# Fitting a nanobody to a type III secretion protein

The surface this nanobody covers is largely helical, with nonpolar side chains bordered by charged ones. It belongs to a type III secretion protein from Burkholderiaceae, and the sequence shown may be a single domain.

Target: MQPDDDDDVAQLGRAVIDSIMGDRFDEAEALLERLCVARPAARSLLIFPVAIAIRRGRPQDALHLVNGLHEDERPDLKALCLHALGDPLWHSYAVEHQDSPDPDISKAMRGLLGIERQAHGFEPAR

Starting nanobody: DVQLVESGGGLVQAGGSLRLSCAASGFTSSFLAEYWGRQAPGKGREWVSFIFSDESITAYASSVKGRFTISRDNAKNTLYLQMNNLKPEDTALYYCAKLQGIRAIILTFSWGQGTQVTVSS

Co-folded model of the target and the binder:
Amino acid sequence: MQPDDDDDVAQLGRAVIDSIMGDRFDEAEALLERLCVARPAARSLLIFPVAIAIRRGRPQDALHLVNGLHEDERPDLKALCLHALGDPLWHSYAVEHQDSPDPDISKAMRGLLGIERQAHGFEPAR
Amino acid sequence: DVQLVESGGGLVQAGGSLRLSCAASGFTSSFLAEYWGRQAPGKGREWVSFIFSDESITAYASSVKGRFTISRDNAKNTLYLQMNNLKPEDTALYYCAKLQGIRAIILTFSWGQGTQVTVSS
Repeated sequence: MQPDDDDDVAQLGRAVIDSIMGDRFDEAEALLERLCVARPAARSLLIFPVAIAIRRGRPQDALHLVNGLHEDERPDLKALCLHALGDPLWHSYAVEHQDSPDPDISKAMRGLLGIERQAHGFEPAR
Repeated sequence: DVQLVESGGGLVQAGGSLRLSCAASGFTSSFLAEYWGRQAPGKGREWVSFIFSDESITAYASSVKGRFTISRDNAKNTLYLQMNNLKPEDTALYYCAKLQGIRAIILTFSWGQGTQVTVSS
């Protein structure tokens, strides 16, 4: 008998996203753990537990999640955690990686640098 | 701002196939999760399929599993839904949604307006 676990995974994935967007963090963490149990590969999606920790006001917890990665892995997440911590190293890190050959990394770094420019008086594009 | 435009819908006979596209334009950063939903006439919204950005998870509603395939082309910022063996109950407005991590710590969810799929018996 084949369980219909794709429906469960899809519902969990949607529910994780909805919970984070609604700032329901205890629910989001529980749903994310259930998703990771159902699909262990989801543990590689560190953006979700990082986002949850940062939005809870626990950026140190977010940094701990990414510190176990190899030095060259996910500089986007590390810069995000440092920025949330208010650690000035975030800026040097973002500048260092803004021209990364990985477009996901370079876009994330430029985005982070652009948010700080907007916070200092630049008007956002609409 | 990200604009999502679906295309590829149309009228098709039962048993036929269609390939839907969802093209993203505007400020496109990394998409973390992408999915297809649909809304049949007089019914609520129904999820169809989703994919995480690293393709670690793809999932399908049981009503479409084995018939539909979600995929993406990162170079074109385009999400696809290949729909095979279409049935009249697949008739719906199909729309895409994408979650991106714009502005570093803000997760932004964007929706397209949809493309109509009509399956005749």

Every structure and outcome here is a prediction, with no binding measurement behind it. Residues are numbered sequentially along each chain, not by an antibody scheme. Each trial makes replacements in the working design, the best nanobody so far, and is compared with it.

## Trial 1

What do S53R and A104G do to the starting design?

The variant ranks lower. Originally, CDR2's Ser53 has no stable target partner, and CDR3's Ala104 grazes target Leu80. The variant cannot be placed reliably, so contacts offer no explanation.

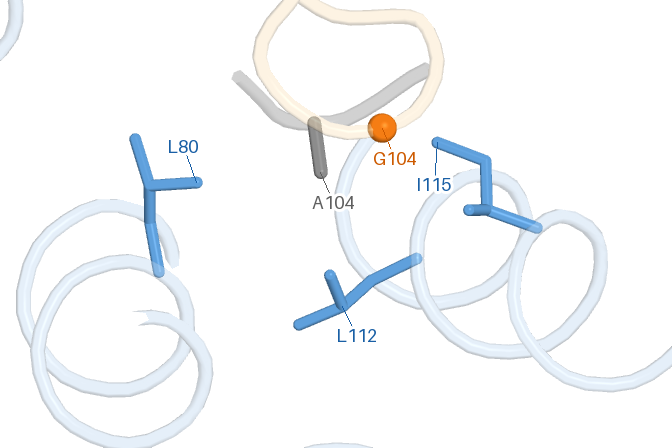
A104G on the earlier pose, with the old side chain gray, the new orange, and target Leu80, Leu112 and Ile115 blue. Each close-up shows one of several predicted models, with close polar atoms joined by dashes; some don't hold up in repeat predictions, and the text doesn't count them.

## Trial 2

How does S53R fare with I102L?

This pair scores below the working design. Neither original residue engages the target steadily, and the new pose is uncertain. Arg53, common to both trials, is a suspect but is not tested alone.

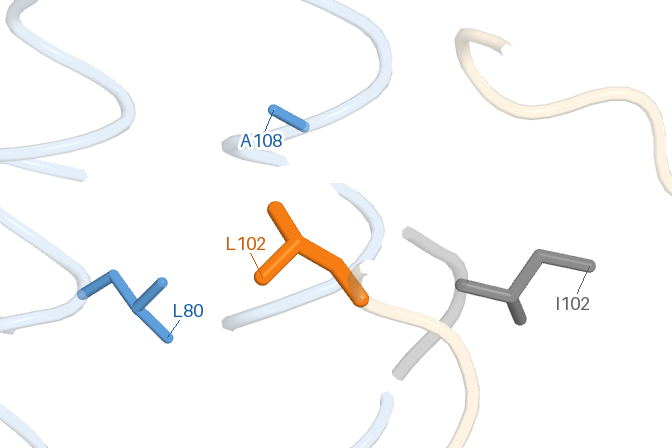
I102L on the earlier pose, with target Leu80 and Ala108.

## Trial 3

What follows from L32I and I57Y?

They are predicted to weaken binding. Beforehand, CDR1's Leu32 rests against target Ile47, and CDR2's Ile57 against target Leu35, Arg39 and Ala42. Reshaping either could spoil the fit, but no dependable pose shows how.

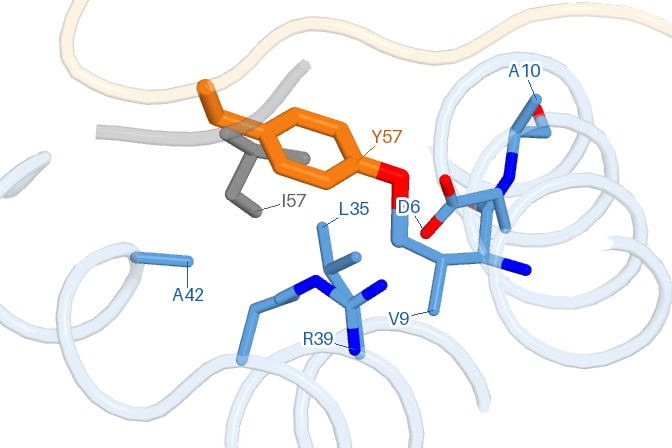
I57Y, with target Leu35, Arg39 and Ala42.

## Trial 4

What happens with S29F in CDR1 and G101L in CDR3?

The variant ranks higher, and both replacements are carried forward. Ser29 only brushes target Lys107, and Gly101 has no consistent partner. In a shifted pose, Phe29 packs against target Leu80, Ala108 and Leu112, and Leu101 against target Ala51 and Leu80. Covering this nonpolar surface plausibly outweighs the lost salt bridge from binder Lys65 to target Asp6, though neither replacement can claim the credit alone.

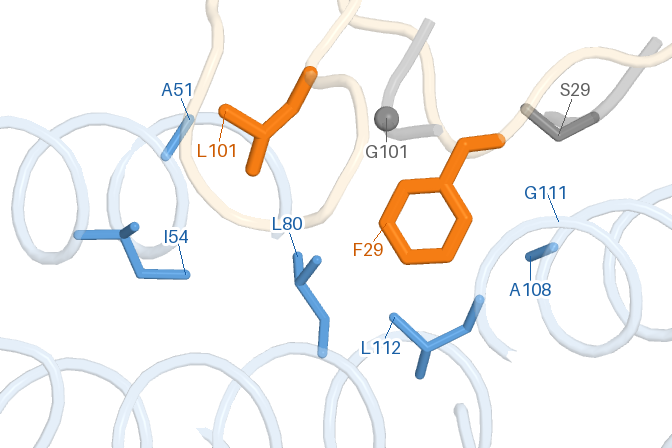
S29F and G101L, with the old binder on the new pose and target Ala51, Leu80, Ala108 and Leu112.

## Trial 5

How does CDR2 respond to S56Y?

The design ranks far lower. Ser56 has a backbone hydrogen bond with target Arg39, whereas the tyrosine variant has no clear placement. There may be too little room for a ring.

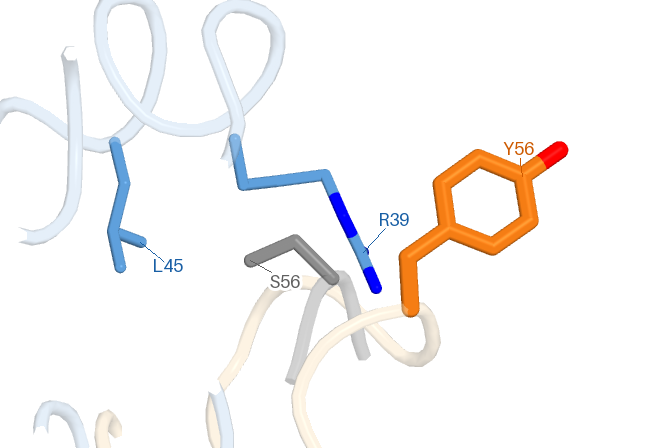
S56Y on the earlier pose, with target Arg39 and Leu45.

## Trial 6

What is the effect of F27Y with D54L?

The pair is inferior by the score. As the pose moves, position 27 in CDR1 gains a partner in target Lys107, but position 54 in CDR2 trades packing against target Leu45 for a glancing contact with target Arg74. Binder Leu32, Phe50 and Phe52 also lose some packing, which may explain the drop.

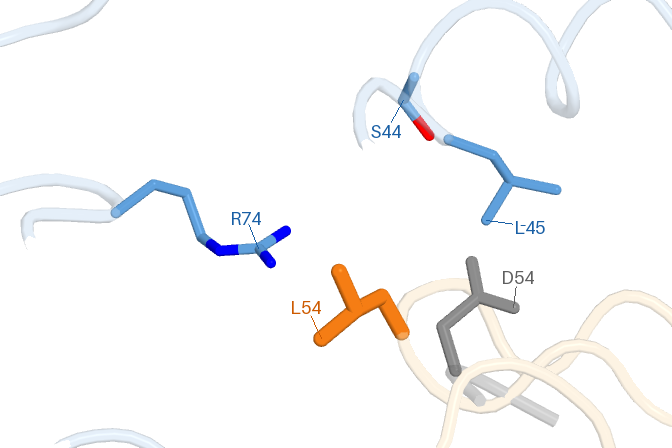
D54L, with target Ser44, Leu45 and Arg74.

## Trial 7

What do F50H and S56D do in CDR2?

They are predicted to destabilize the complex greatly. Phe50 covers target Gly13, Arg14 and Ile17, and Ser56 bonds with target Arg39. The more polar histidine may suit that helix face poorly, but without a reliable pose, Asp56 is just as suspect.

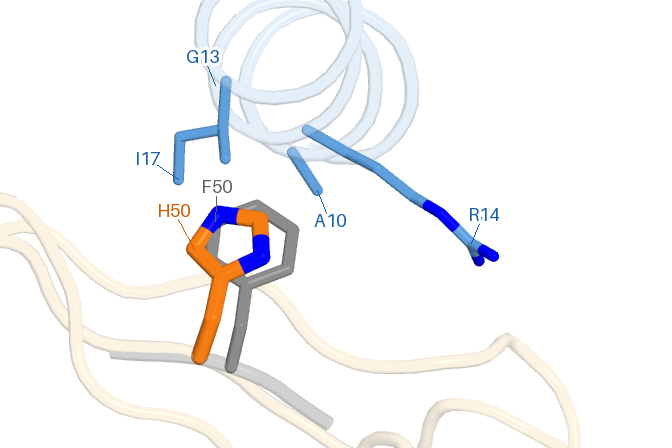
F50H, with target Gly13, Arg14 and Ile17.

## Trial 8

How does F29S combine with A104G?

The variant scores above the working design and takes its place. The restored Ser29 gives up phenylalanine's packing and just grazes target Ala108. Ala104 lies against target His83 and Ala84, while Gly104 only skims target Ile54 and His83. These lighter contacts do not explain the gain, though glycine may let CDR3 relax.

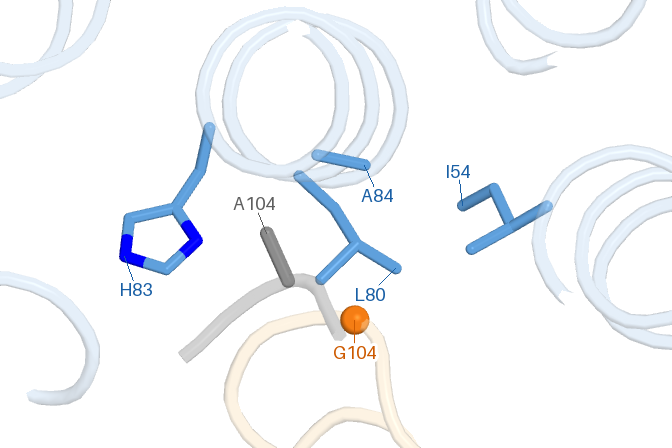
A104G, with target Ile54, His83 and Ala84.

## Trial 9

What does I105G do alone?

It is predicted to strengthen binding, and joins G101L and A104G in the working design. Binder Ile105 scarcely reaches target Arg55, but Gly105 forms a backbone hydrogen bond with it. Removing the branched side chain probably lets the main chain approach. Elsewhere, binder Phe27 and Leu101 gain packing against target Ala108 and Ile47 respectively, and framework Asn77 bonds with target Asp104.

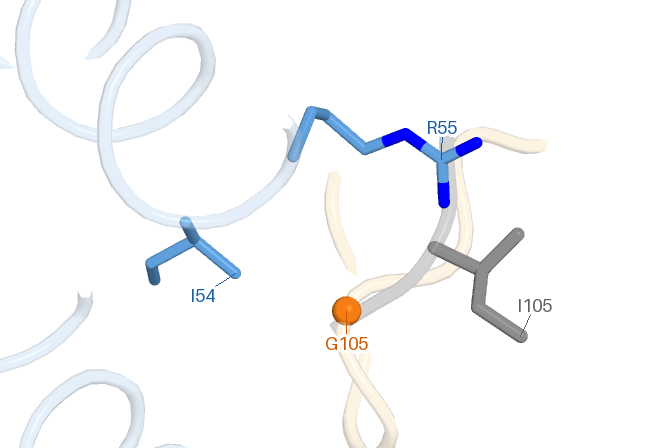
I105G, with target Ile54 and Arg55.

## Trial 10

What comes of the isomer swaps L32I and I102L?

The design ranks lower. Leu32 contacts target Ile20, Ile47 and Phe48, while Ile32, in an altered pose, keeps only Ile47. Binder position 102 grazes target Leu80 either way, so the contacts point tentatively to position 32.

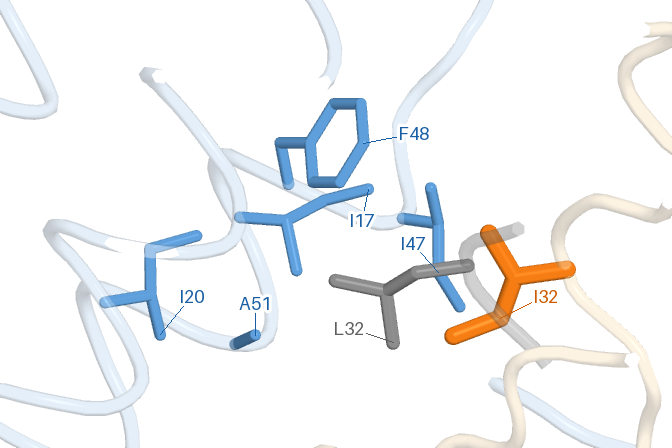
L32I, with target Ile20, Ile47 and Phe48.

## Trial 11

How do S56R and I57V fare in CDR2?

They score far below the working design. Ser56 now sits against target Ala42, whereas Arg56 finds no lasting partner. Ile57 reaches target Val9, Leu35 and Arg39; the shorter Val57 meets target Ala42 and Leu45 instead. Arginine's bulk and valine's reduced reach could both contribute.

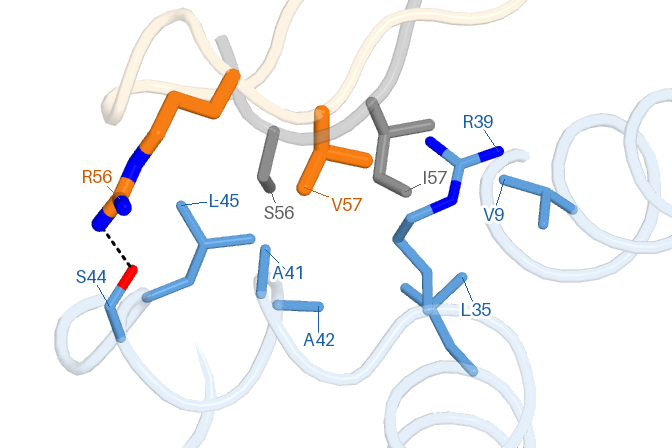
I57V and S56R, with target Val9, Leu35, Arg39, Ala42 and Leu45.

## Trial 12

What happens when CDR1 takes F31L and L32Y?

Binding is predicted to weaken sharply. The nanobody shifts, and position 31 goes from brushing target Ile47 to packing against target Arg74. Tyr32 leaves the target's Ile20, Ile47 and Phe48 and hardly reaches Leu45. That nonpolar patch may not accommodate a larger, hydroxyl-bearing ring.

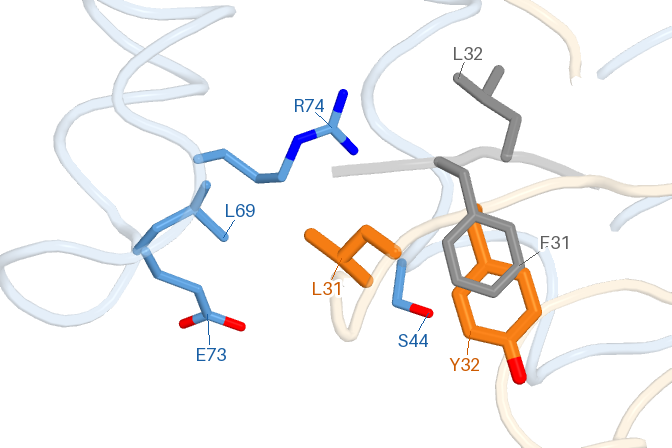
L32Y and F31L, with the old binder on the new pose and target Ser44, Leu69, Glu73 and Arg74.

## Trial 13

Where do F27D and G105S leave the design?

It is inferior by the score. Asp27 loses the ring's packing against target Ala108 and Gly111 and only skims target Ile115. Ser105 lacks glycine's backbone bond to target Arg55. New hydrogen bonds from binder Asn74 and Asn77 apparently do not compensate.

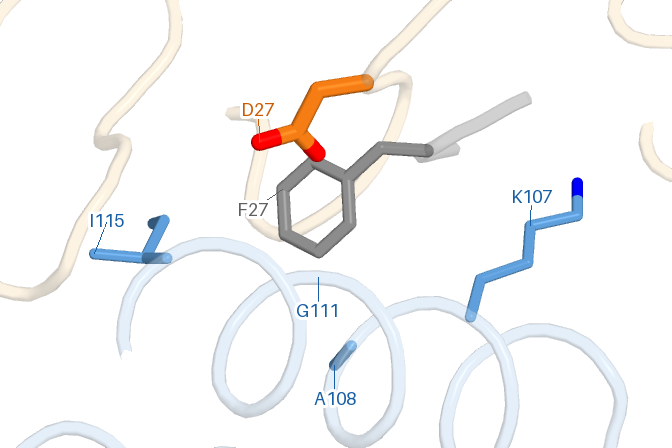
F27D, with target Ala108, Gly111 and Ile115.

## Trial 14

What does S29F do alongside R103I?

The pair ranks far lower. Position 29 moves from target Asp104 to Ala108. CDR3's Arg103 lies against target His83 and Leu112 and bonds to the latter's backbone; Ile103, whose side chain cannot hydrogen bond, meets only target Gly111. Since Phe29 appears in an earlier working design, losing arginine is a plausible but unproven cause.

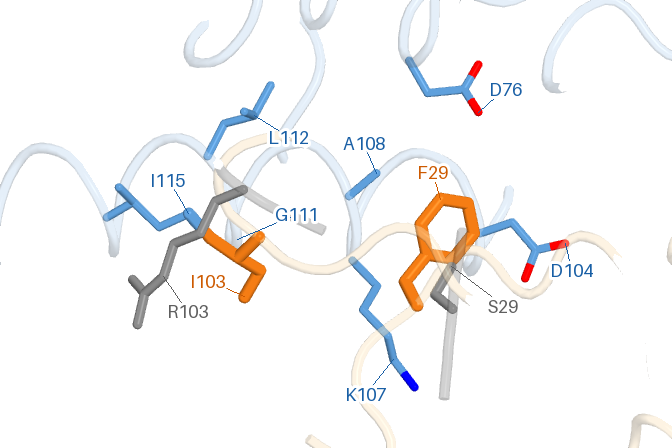
R103I and S29F, with the old binder on the new pose and target Asp104, Ala108, Gly111 and Leu112.

## Trial 15

What does S29K bring by itself?

It is predicted to destabilize the complex. Lys29 keeps serine's contact with target Asp104 and adds target Ile105, but no salt bridge appears. Binder Asn77 loses its bond to that aspartate, perhaps disturbed by the longer side chain.

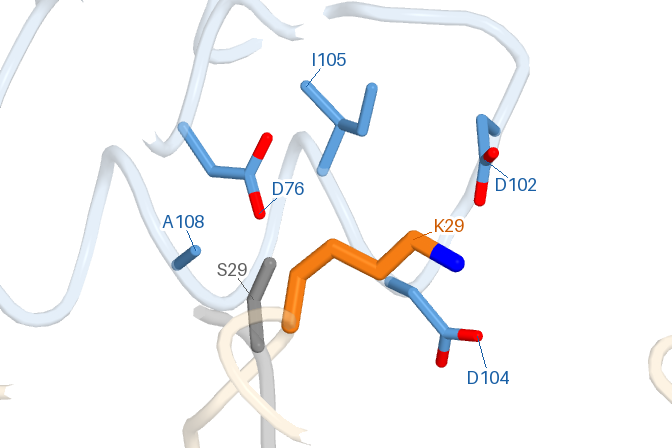
S29K, with target Asp104 and Ile105.

## Trial 16

How does L32I behave on its own?

It scores below the working design. Ile32 retains target Ile47 and Phe48 but loses Ile20, and binder Phe27, Phe50 and Phe52 each shed some packing. Isoleucine branches nearer the backbone than leucine does, suggesting that shape matters here as well as hydrophobicity.

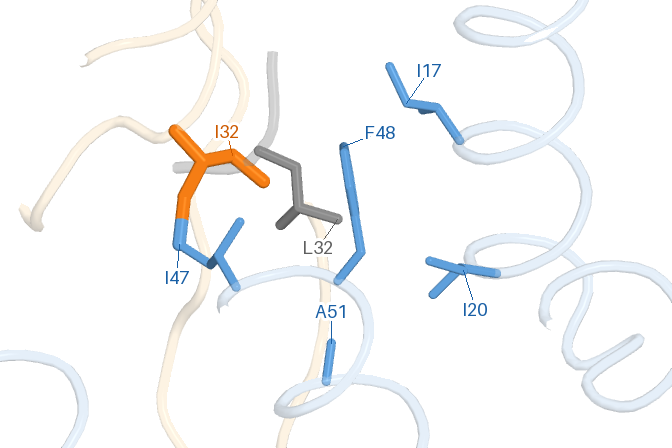
L32I, with target Ile20, Ile47 and Phe48.

## Trial 17

What is the effect of F52G in CDR2?

The variant is far inferior by the score. Phe52 spans target Gly13, Ile17, Leu35, Leu45 and Phe48, and glycine holds none of them. Binder Ser56 and Ile57 lose contacts too, so the ring probably anchors the surrounding loop.

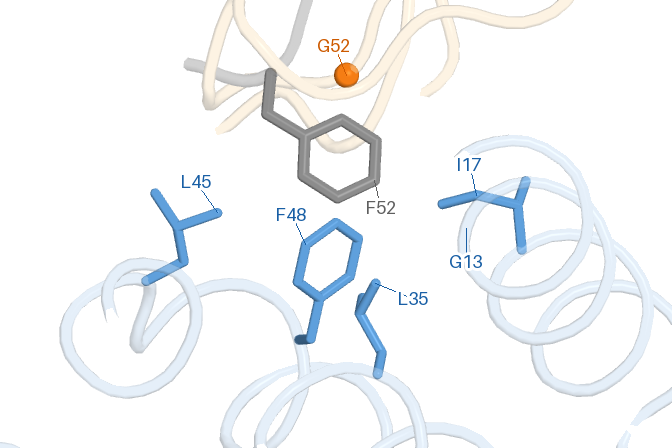
F52G, with target Gly13, Ile17, Leu35, Leu45 and Phe48.

## Trial 18

What results from L32W with R103N?

The design ranks far lower. In a changed pose, Trp32 keeps target Ile47 but loses Ile20 and Phe48. Asn103 only brushes target Leu80, His83 and Leu112, without arginine's hydrogen bond. Tryptophan may be too large, asparagine too short, or both.

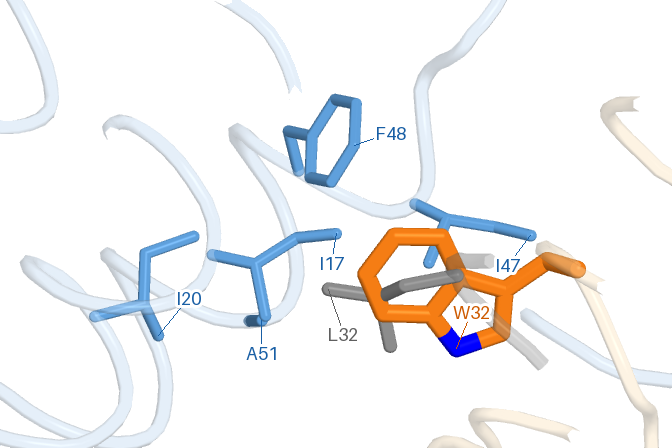
L32W, with target Ile20, Ile47 and Phe48.

## The resulting design

The best design comes from trial 9 and carries G101L, A104G and I105G, all in CDR3. It ranks far higher than the start, and its interface is predicted with moderate confidence.

Final nanobody: DVQLVESGGGLVQAGGSLRLSCAASGFTSSFLAEYWGRQAPGKGREWVSFIFSDESITAYASSVKGRFTISRDNAKNTLYLQMNNLKPEDTALYYCAKLQLIRGGILTFSWGQGTQVTVSS

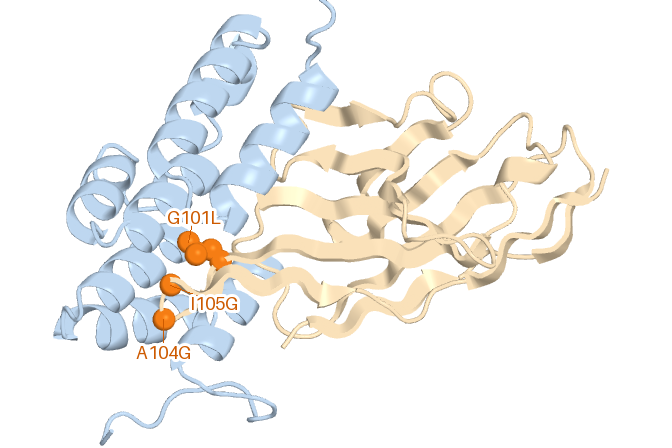
The whole final complex, with the target pale blue, the binder pale orange and side chains that differ from the start as orange spheres.

## What this target wants from a binder

The predictions favor closely fitted nonpolar side chains. The clearest cases are Phe52, over target Ile17, Leu35, Leu45 and Phe48, and Leu32, against target Ile20, Ile47 and Phe48. Paired replacements give less direct support for Phe27, Phe50 and Ile57.

In CDR3, they favor leucine at 101 against target Ile47 and Ala51, arginine at 103 reaching the backbone of target Leu112, and glycines at 104 and 105, the second bonding to target Arg55. Of these, only Gly105 is tested in isolation.

They favor keeping binder positions 29 and 56 as small serines. The replacements to avoid, by these predictions, are those that remove the ring at 52, reshape Leu32, add bulk at 56 or put lysine at 29, and probably those that shorten Arg103 or put arginine at 53.